# Side-chain replacements in a minibinder against CGI121

The starting design is a 64-residue helical minibinder modelled against CGI121, a subunit of the EKC/KEOPS complex from Candida glabrata. Its third helix lies along a mostly helical face of the target, while its second helix and the preceding loop cover one flank.

Target sequence: MNFKIPQFPDFEISITAFENVTNSESIRSKVATLPYAFLDARMIYSQEQLYAALYRVLVEQNYNKLRTKTIHSEIMLCLSPTSNIGDAFKKFGIKEDSSTVICLHIKDRSDEPELPSLSSIVEGQEISLSKEFINQHRDIGMVGHVYKINGEMIENSTEDQVSSMIVNMIQLRGL

Starting binder: GMSLKEMLEILLKEIKKYYPDKEEFEKIEKKGISEFRKNKDNEKEVLRLIDILIIFLIIYAASQ

All structures and binding effects here come from computational prediction, not from bench measurements.

The binder's Ile52, Ile55, Phe56 and Ile59 form a nonpolar ridge against target Tyr55, Val59, Val167 and Gln171. Binder Glu24 hydrogen-bonds to target Asn168, and binder Glu45 and Arg48 form salt bridges with target Lys65 and Glu60, respectively.

Each candidate is built on the best design so far, called the reference. Residues belong to the binder unless marked as the target's.

## Candidate 1: Y19E/I52S/I54K/F56V

Relative to the reference, Y19E/I52S/I54K/F56V greatly weakens the predicted association. Glu19 loses the hydrogen bonds that tyrosine makes to target Ser164 and Asn168. On helix 3, Ser52 only grazes the surface that isoleucine covers, Lys54 leaves target Gln7, and Val56 no longer reaches target Val167. Thinning the nonpolar ridge is a plausible cause, though no replacement is tested alone.

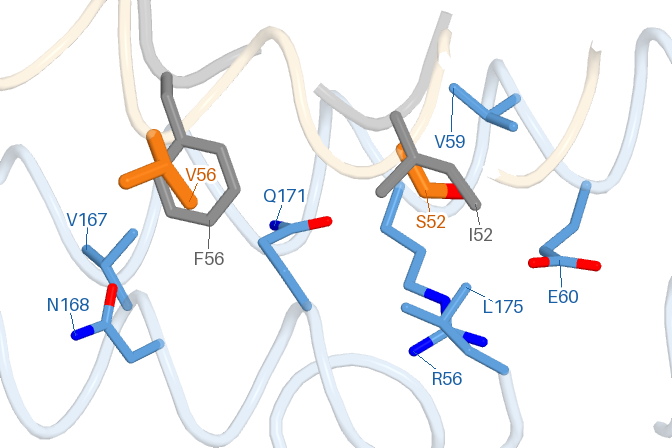
I52S and F56V, with old side chains in gray, new ones in orange, and target residues including Val59, Val167 and Gln171 in blue. The close-ups each come from a single predicted structure, whose polar contacts are dashed; only those that persist from model to model count as bonds in the text.

## Candidate 2: I55S

Carrying I55S, the modelled complex appears far less stable than the reference. Ile55, in the middle of the ridge, rests against target Tyr55, Arg56 and Gln171, whereas serine reaches only the tyrosine. Tyr19 also loses its hydrogen bonds to the target. In this background, a small polar side chain seems to leave the site underfilled.

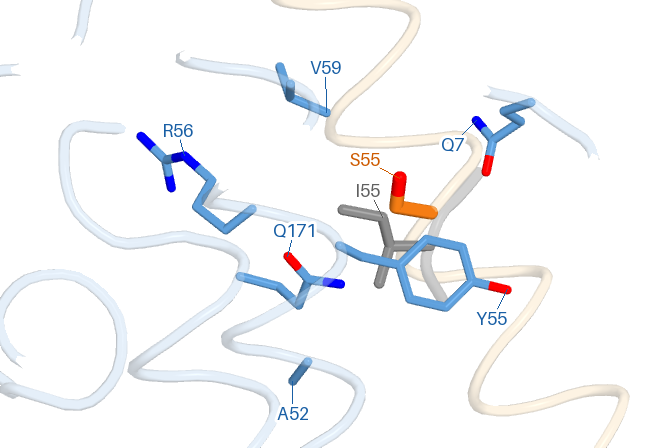
I55S beside target Tyr55, Arg56 and Gln171.

## Candidate 3: I55V

Should the binder carry I55V, its affinity is expected to fall sharply. Valine is only one carbon smaller, yet it too gives up target Arg56 and Gln171, and Glu24 loses its hydrogen bonds to target Asn168. Nonpolar character alone apparently cannot make up for isoleucine's reach here.

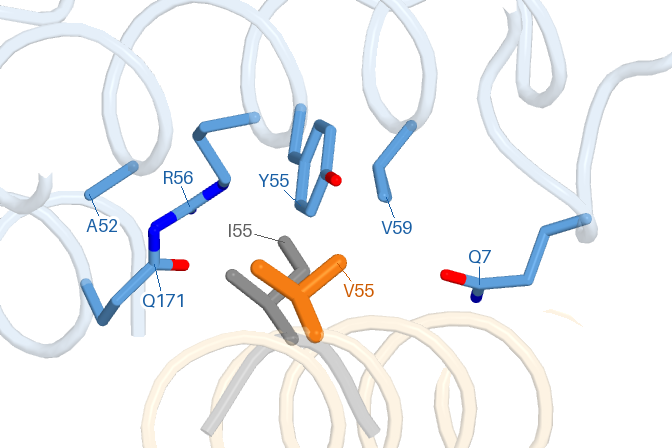
I55V beside target Tyr55, Arg56 and Gln171.

## Candidate 4: Y60F

Predicted binding under Y60F is preserved. Tyr60 on helix 3 merely brushes the target, while phenylalanine settles against target Ser164 and Val167. Losses elsewhere, including the contacts of Ile52 with target Val59 and Gln171, may offset that gain. The starting design remains the reference.

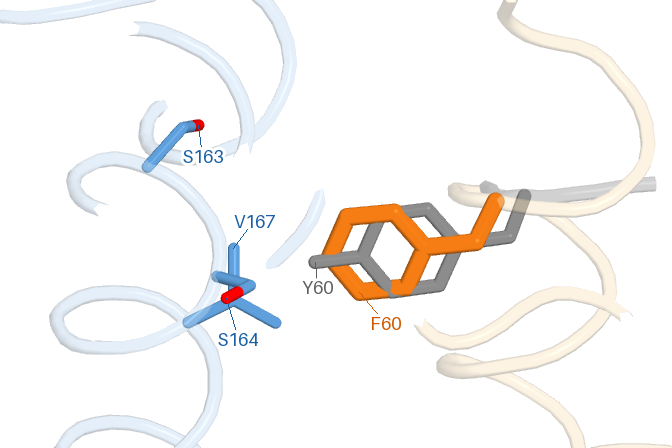
Y60F near target Ser163, Ser164 and Val167.

## Candidate 5: L11I

When L11I is introduced into the reference, computed binding improves. Position 11 lies in helix 1, where neither side chain makes lasting contact with the target. The effect is presumably indirect: the differently branched isoleucine may adjust the binder's own packing, and Pro20 in the loop now meets target Asp160 and Ser164. L11I is carried forward.

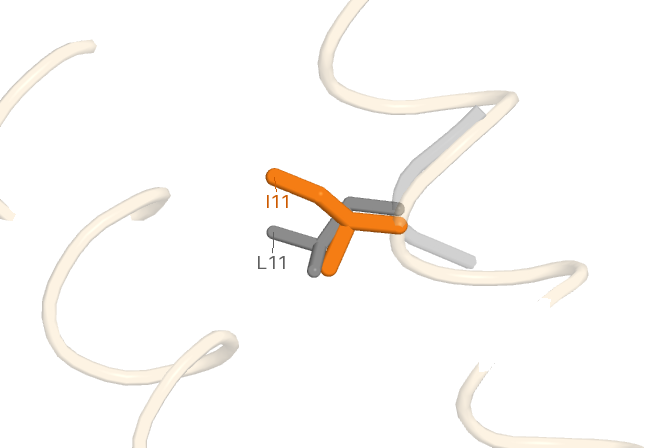
L11I, with no target residue near enough to draw.

## Candidate 6: D21L/E35F/I55S/S63A

Relative to the reference, D21L/E35F/I55S/S63A slightly strengthens the predicted association. In the loop, Leu21 gives up a hydrogen bond to target Gln161 but adds nonpolar contact with target Met165. Phe35 on helix 2 lies against target Leu175, as the glutamate does, and position 63 stays clear of the target.

Ser55 again loses target Arg56, but this time it hydrogen-bonds to target Gln171. A replacement that is very costly alone is thus tolerated in a different background, although the compensating change cannot be identified. All four replacements join the reference.

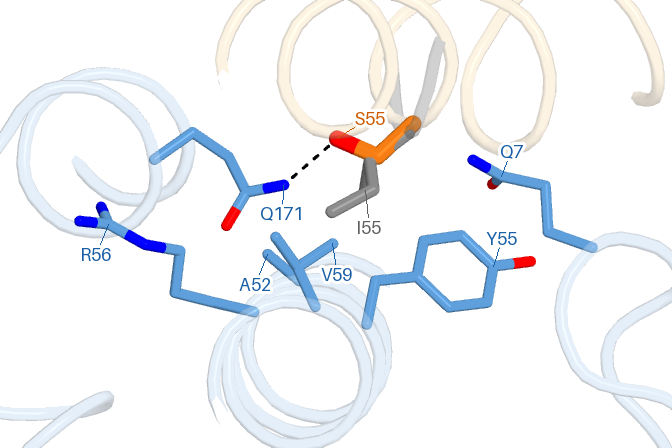
I55S with target Tyr55, Arg56 and Gln171 nearby.

## Candidate 7: E24H/L47F/I52Y

With E24H/L47F/I52Y, the modelled complex looks much less stable than the reference. His24 on helix 2 lacks the hydrogen bonds to target Asn168. Tyr52 gains one to target Glu60 but leaves target Gln171 and Leu175, while Phe47 keeps leucine's contacts with target Tyr63. That makes positions 24 and 52 the likelier sources of the loss.

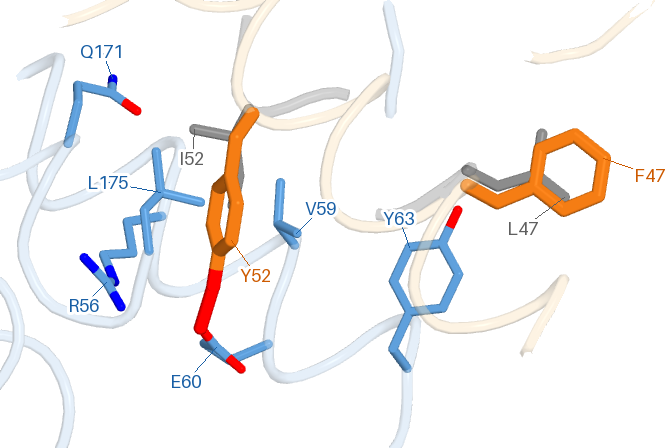
I52Y and L47F among target Val59, Glu60, Tyr63 and Leu175.

## Candidate 8: P20S/R48W/I52W

If the binder carries P20S/R48W/I52W, its predicted affinity drops steeply. Trp48 cannot form the salt bridge to target Glu60, and Trp52 shifts from target Arg56 and Val59 toward target Leu172. Ser20 trades proline's packing for a hydrogen bond to target Gln161. Two bulky rings a turn apart may keep helix 3 from seating as before.

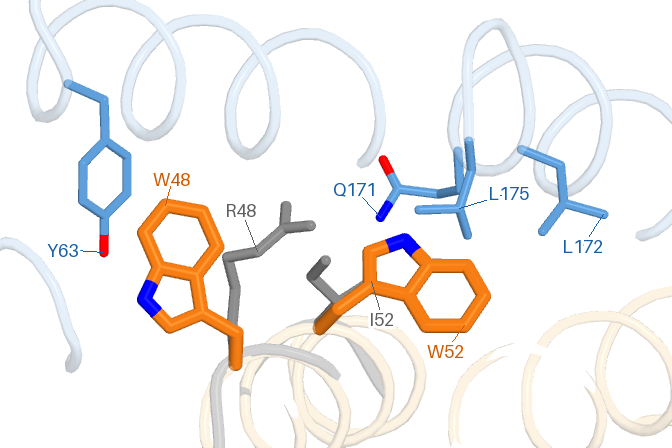
R48W and I52W near target Tyr63, Leu172 and Leu175, with the old binder overlaid on the new pose.

## Candidate 9: P20R

Under P20R, computed binding is about the same. Arginine stays against target Asp160 and Gln161, adding hydrogen bonds there and a salt bridge to target Glu48, while Tyr19 leaves target Ser164. Surface charge pairs compete with water, which may explain why the new bonds bring no net gain. Pro20 stays.

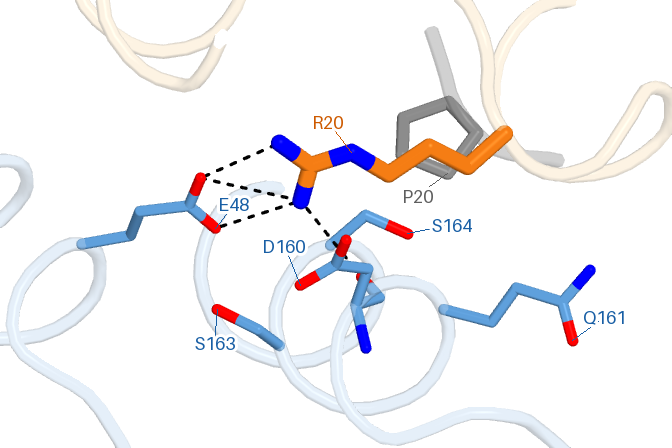
P20R near target Glu48, Asp160 and Gln161.

## Candidate 10: Y19H/K31M/E45W/L49F

Introducing Y19H/K31M/E45W/L49F greatly weakens predicted binding. His19 only skims target Ser164 and Asn168, Met31 cannot donate lysine's hydrogen bond to the backbone of target Leu175, and Trp45 forfeits the salt bridge to target Lys65. Phe49 fits more closely against target Leu175, but that apparently does not repay the combined polar losses.

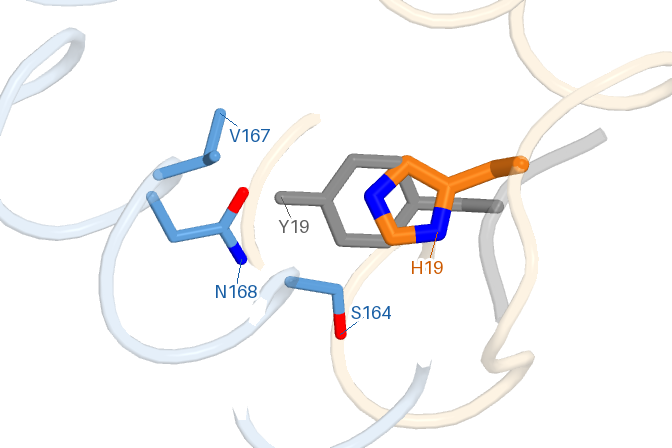
Y19H beside target Ser164, Val167 and Asn168.

## Candidate 11: N42D

Compared with the reference, N42D does not appreciably alter the modelled association. Position 42 sits in the loop before helix 3, and neither residue engages the target, so the added charge probably has little to act on. The replacement is not kept.

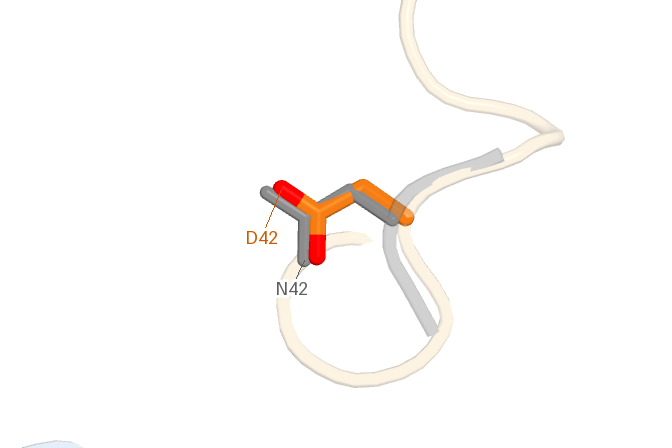
N42D, with no target residue within drawing range.

## Candidate 12: F56I

Carrying F56I, the predicted complex appears about as stable as the reference. Phe56 spans target Val167, Asn168, Gln171 and Leu172, whereas isoleucine touches only the glutamine. Ser55 also switches its hydrogen bond from target Gln171 to target Gln7. The contacts do not explain why the smaller footprint costs so little. Phe56 remains.

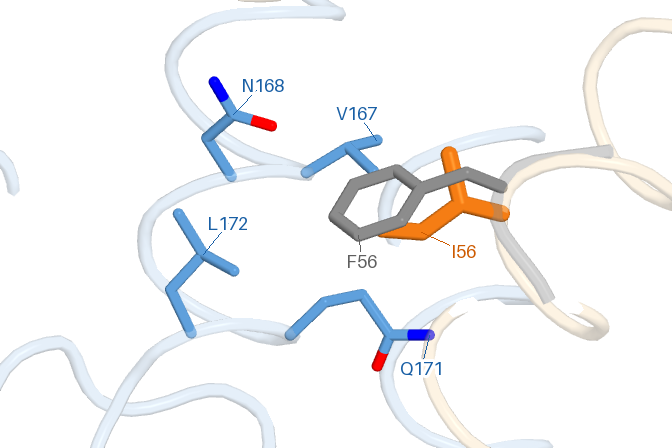
F56I facing target Val167, Asn168, Gln171 and Leu172.

## Candidate 13: P20L/I28Y/F35E/L47W

Should the binder carry P20L/I28Y/F35E/L47W, a large fall in affinity is expected. Leu20 loses target Ser164, and Tyr28 on helix 2 meets target Gln171 and Leu172 instead of target Asn168. Glu35 and Trp47 keep their predecessors' partners. The larger side chains at 20 and 28 may displace this flank, though the four effects cannot be separated.

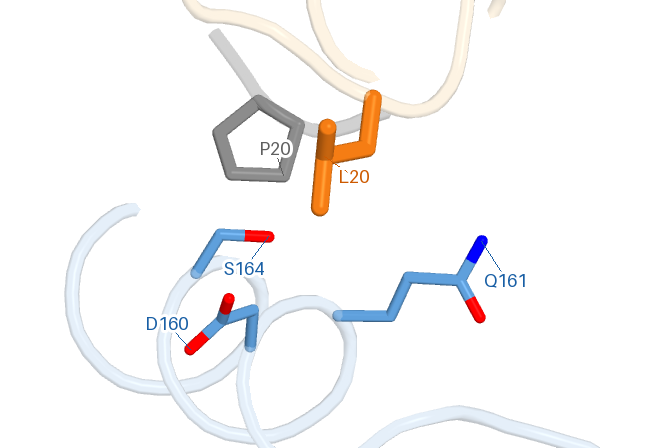
P20L beside target Asp160, Gln161 and Ser164.

## Candidate 14: Y19N/I59W/Y60K

Modelled binding under Y19N/I59W/Y60K is impaired. Near the end of helix 3, Trp59 retains target Glu48 and Tyr51 but loses target Ala52 and Tyr55, suggesting that the ring is too large for isoleucine's niche. Asn19 and Lys60 both withdraw from target Ser164 and may share the blame.

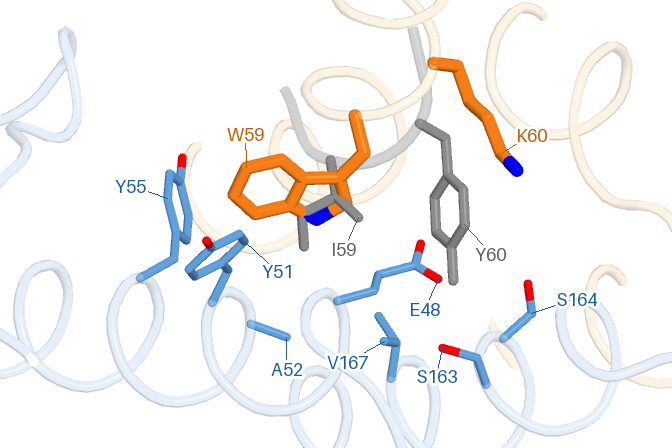
I59W and Y60K near target Tyr51, Ala52, Tyr55 and Ser164.

## Candidate 15: E24L

When E24L enters the reference, predicted binding is weakened. Leucine lies against target Ser164, Met165 and Asn168, and the backbone hydrogen bond to that asparagine survives. The side-chain hydrogen bond is gone, however, which suggests that the carboxylate is worth more here than extra nonpolar contact.

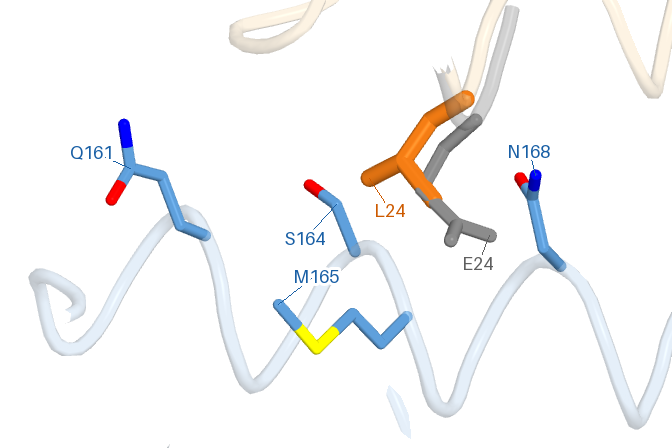
E24L against target Ser164, Met165 and Asn168.

## Candidate 16: F35Y

Relative to the reference, F35Y leaves the computed association essentially unaltered. Either ring rests on target Leu175, and the hydroxyl finds no hydrogen-bond partner on the target, so it seems to add nothing. Phe35 is retained.

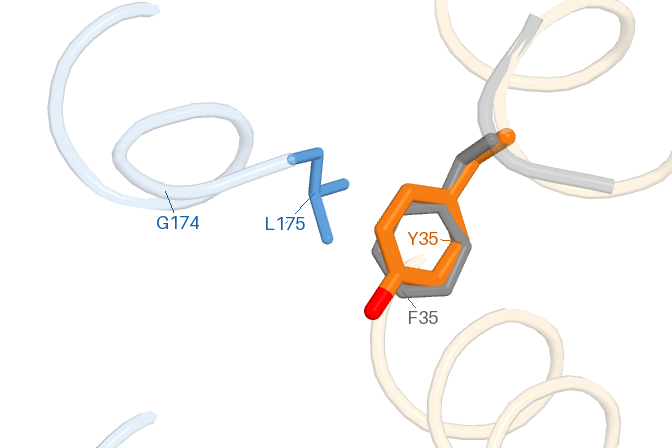
F35Y next to target Gly174 and Leu175.

## Candidate 17: Y19A/K44R/Y60F

Carrying Y19A/K44R/Y60F, the modelled complex appears slightly more stable than the reference. Arg44, early in helix 3, makes fuller contact with target Tyr63 than lysine does. Phe60 adds target Val167, a suitable nonpolar partner that Ile59 now reaches too.

Ala19 gives up all of tyrosine's target contacts, and Ser55 loses its hydrogen bond to target Gln171, so these interactions look dispensable. Y60F alone is neutral in the starting design, and the gain cannot be assigned to any one replacement. All three are carried forward.

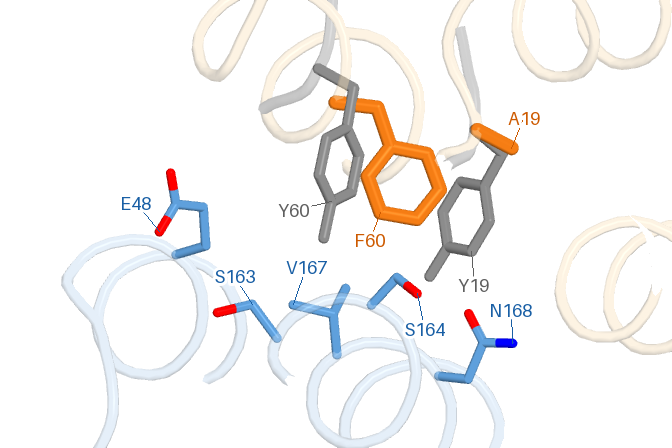
Y60F and Y19A near target Ser164, Val167 and Asn168.

## Candidate 18: E24R

If the binder carries E24R, its affinity is predicted to fall. Arginine makes new hydrogen bonds to target Gln161 and Ser164 but, like leucine, lacks the side-chain bond to target Asn168. Pro20 and Leu21 also lose target Gln161. This again points to glutamate's particular role as a hydrogen-bond acceptor.

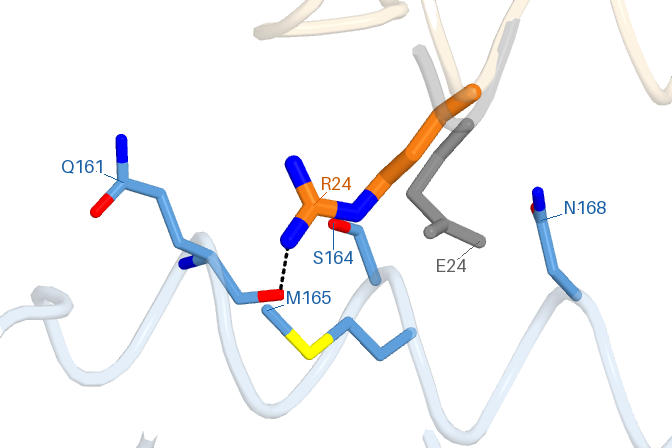
E24R among target Gln161, Ser164, Met165 and Asn168.

## Candidate 19: R48H

Predicted binding under R48H is preserved. Histidine replaces the salt bridge to target Glu60 with a hydrogen bond and stays against target Tyr63 and Lys65. It also avoids placing a full positive charge near target Arg56 and Lys65, which may balance the lost charge pair. The reference keeps Arg48.

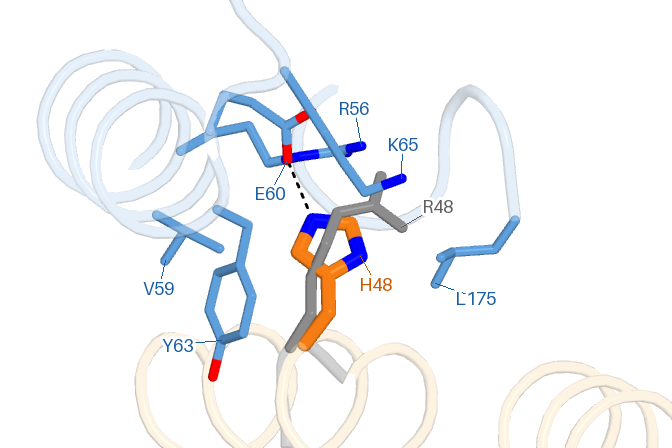
R48H among target Arg56, Glu60, Tyr63 and Lys65.

## The resulting design

The best design is candidate 17, which carries L11I/Y19A/D21L/E35F/K44R/I55S/Y60F/S63A. It is predicted to bind far better than the starting design, and its interface is modelled with confidence.

Final binder: GMSLKEMLEIILKEIKKYAPLKEEFEKIEKKGISFFRKNKDNEREVLRLIDILISFLIIFAAAQ

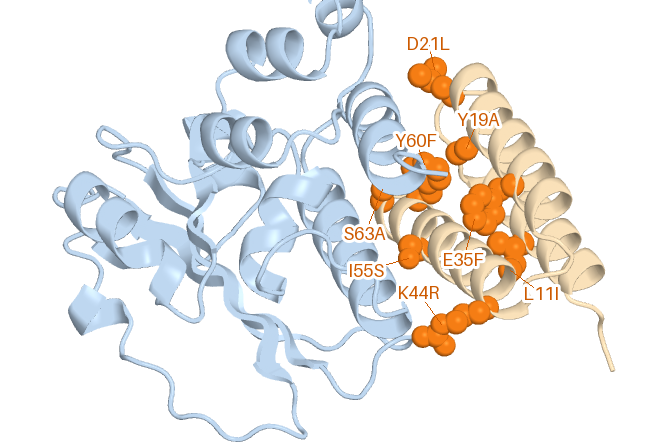
The whole final complex, with the target in pale blue, the binder in pale orange, and side chains that differ from the start as orange spheres.

## What this target wants from a binder

The predictions favor a largely nonpolar face on helix 3, with isoleucine at 52 against target Val59 and Leu175, and isoleucine at 59 against target Ala52 and Tyr55. Position 56 accepts phenylalanine or isoleucine, and 60 accepts phenylalanine or tyrosine. Position 55 depends on context: shrinking isoleucine is very costly in the starting design, yet the best design has serine there.

The clearest polar preference is glutamate at 24, hydrogen-bonded to target Asn168. At 48, either arginine or histidine supplies a partner for target Glu60. The best design also retains Pro20, Ile28, Lys31 and Glu45, and places leucine at 21 and an aromatic ring at 35 against target Met165 and Leu175, though none of these is shown to be needed individually. Away from the interface, isoleucine at 11 improves predicted binding by itself.

The models argue against leucine or arginine at 24. They also disfavor serine or large aromatics at 52 and tryptophan at 48 or 59, with the caveat that this evidence comes from combined replacements.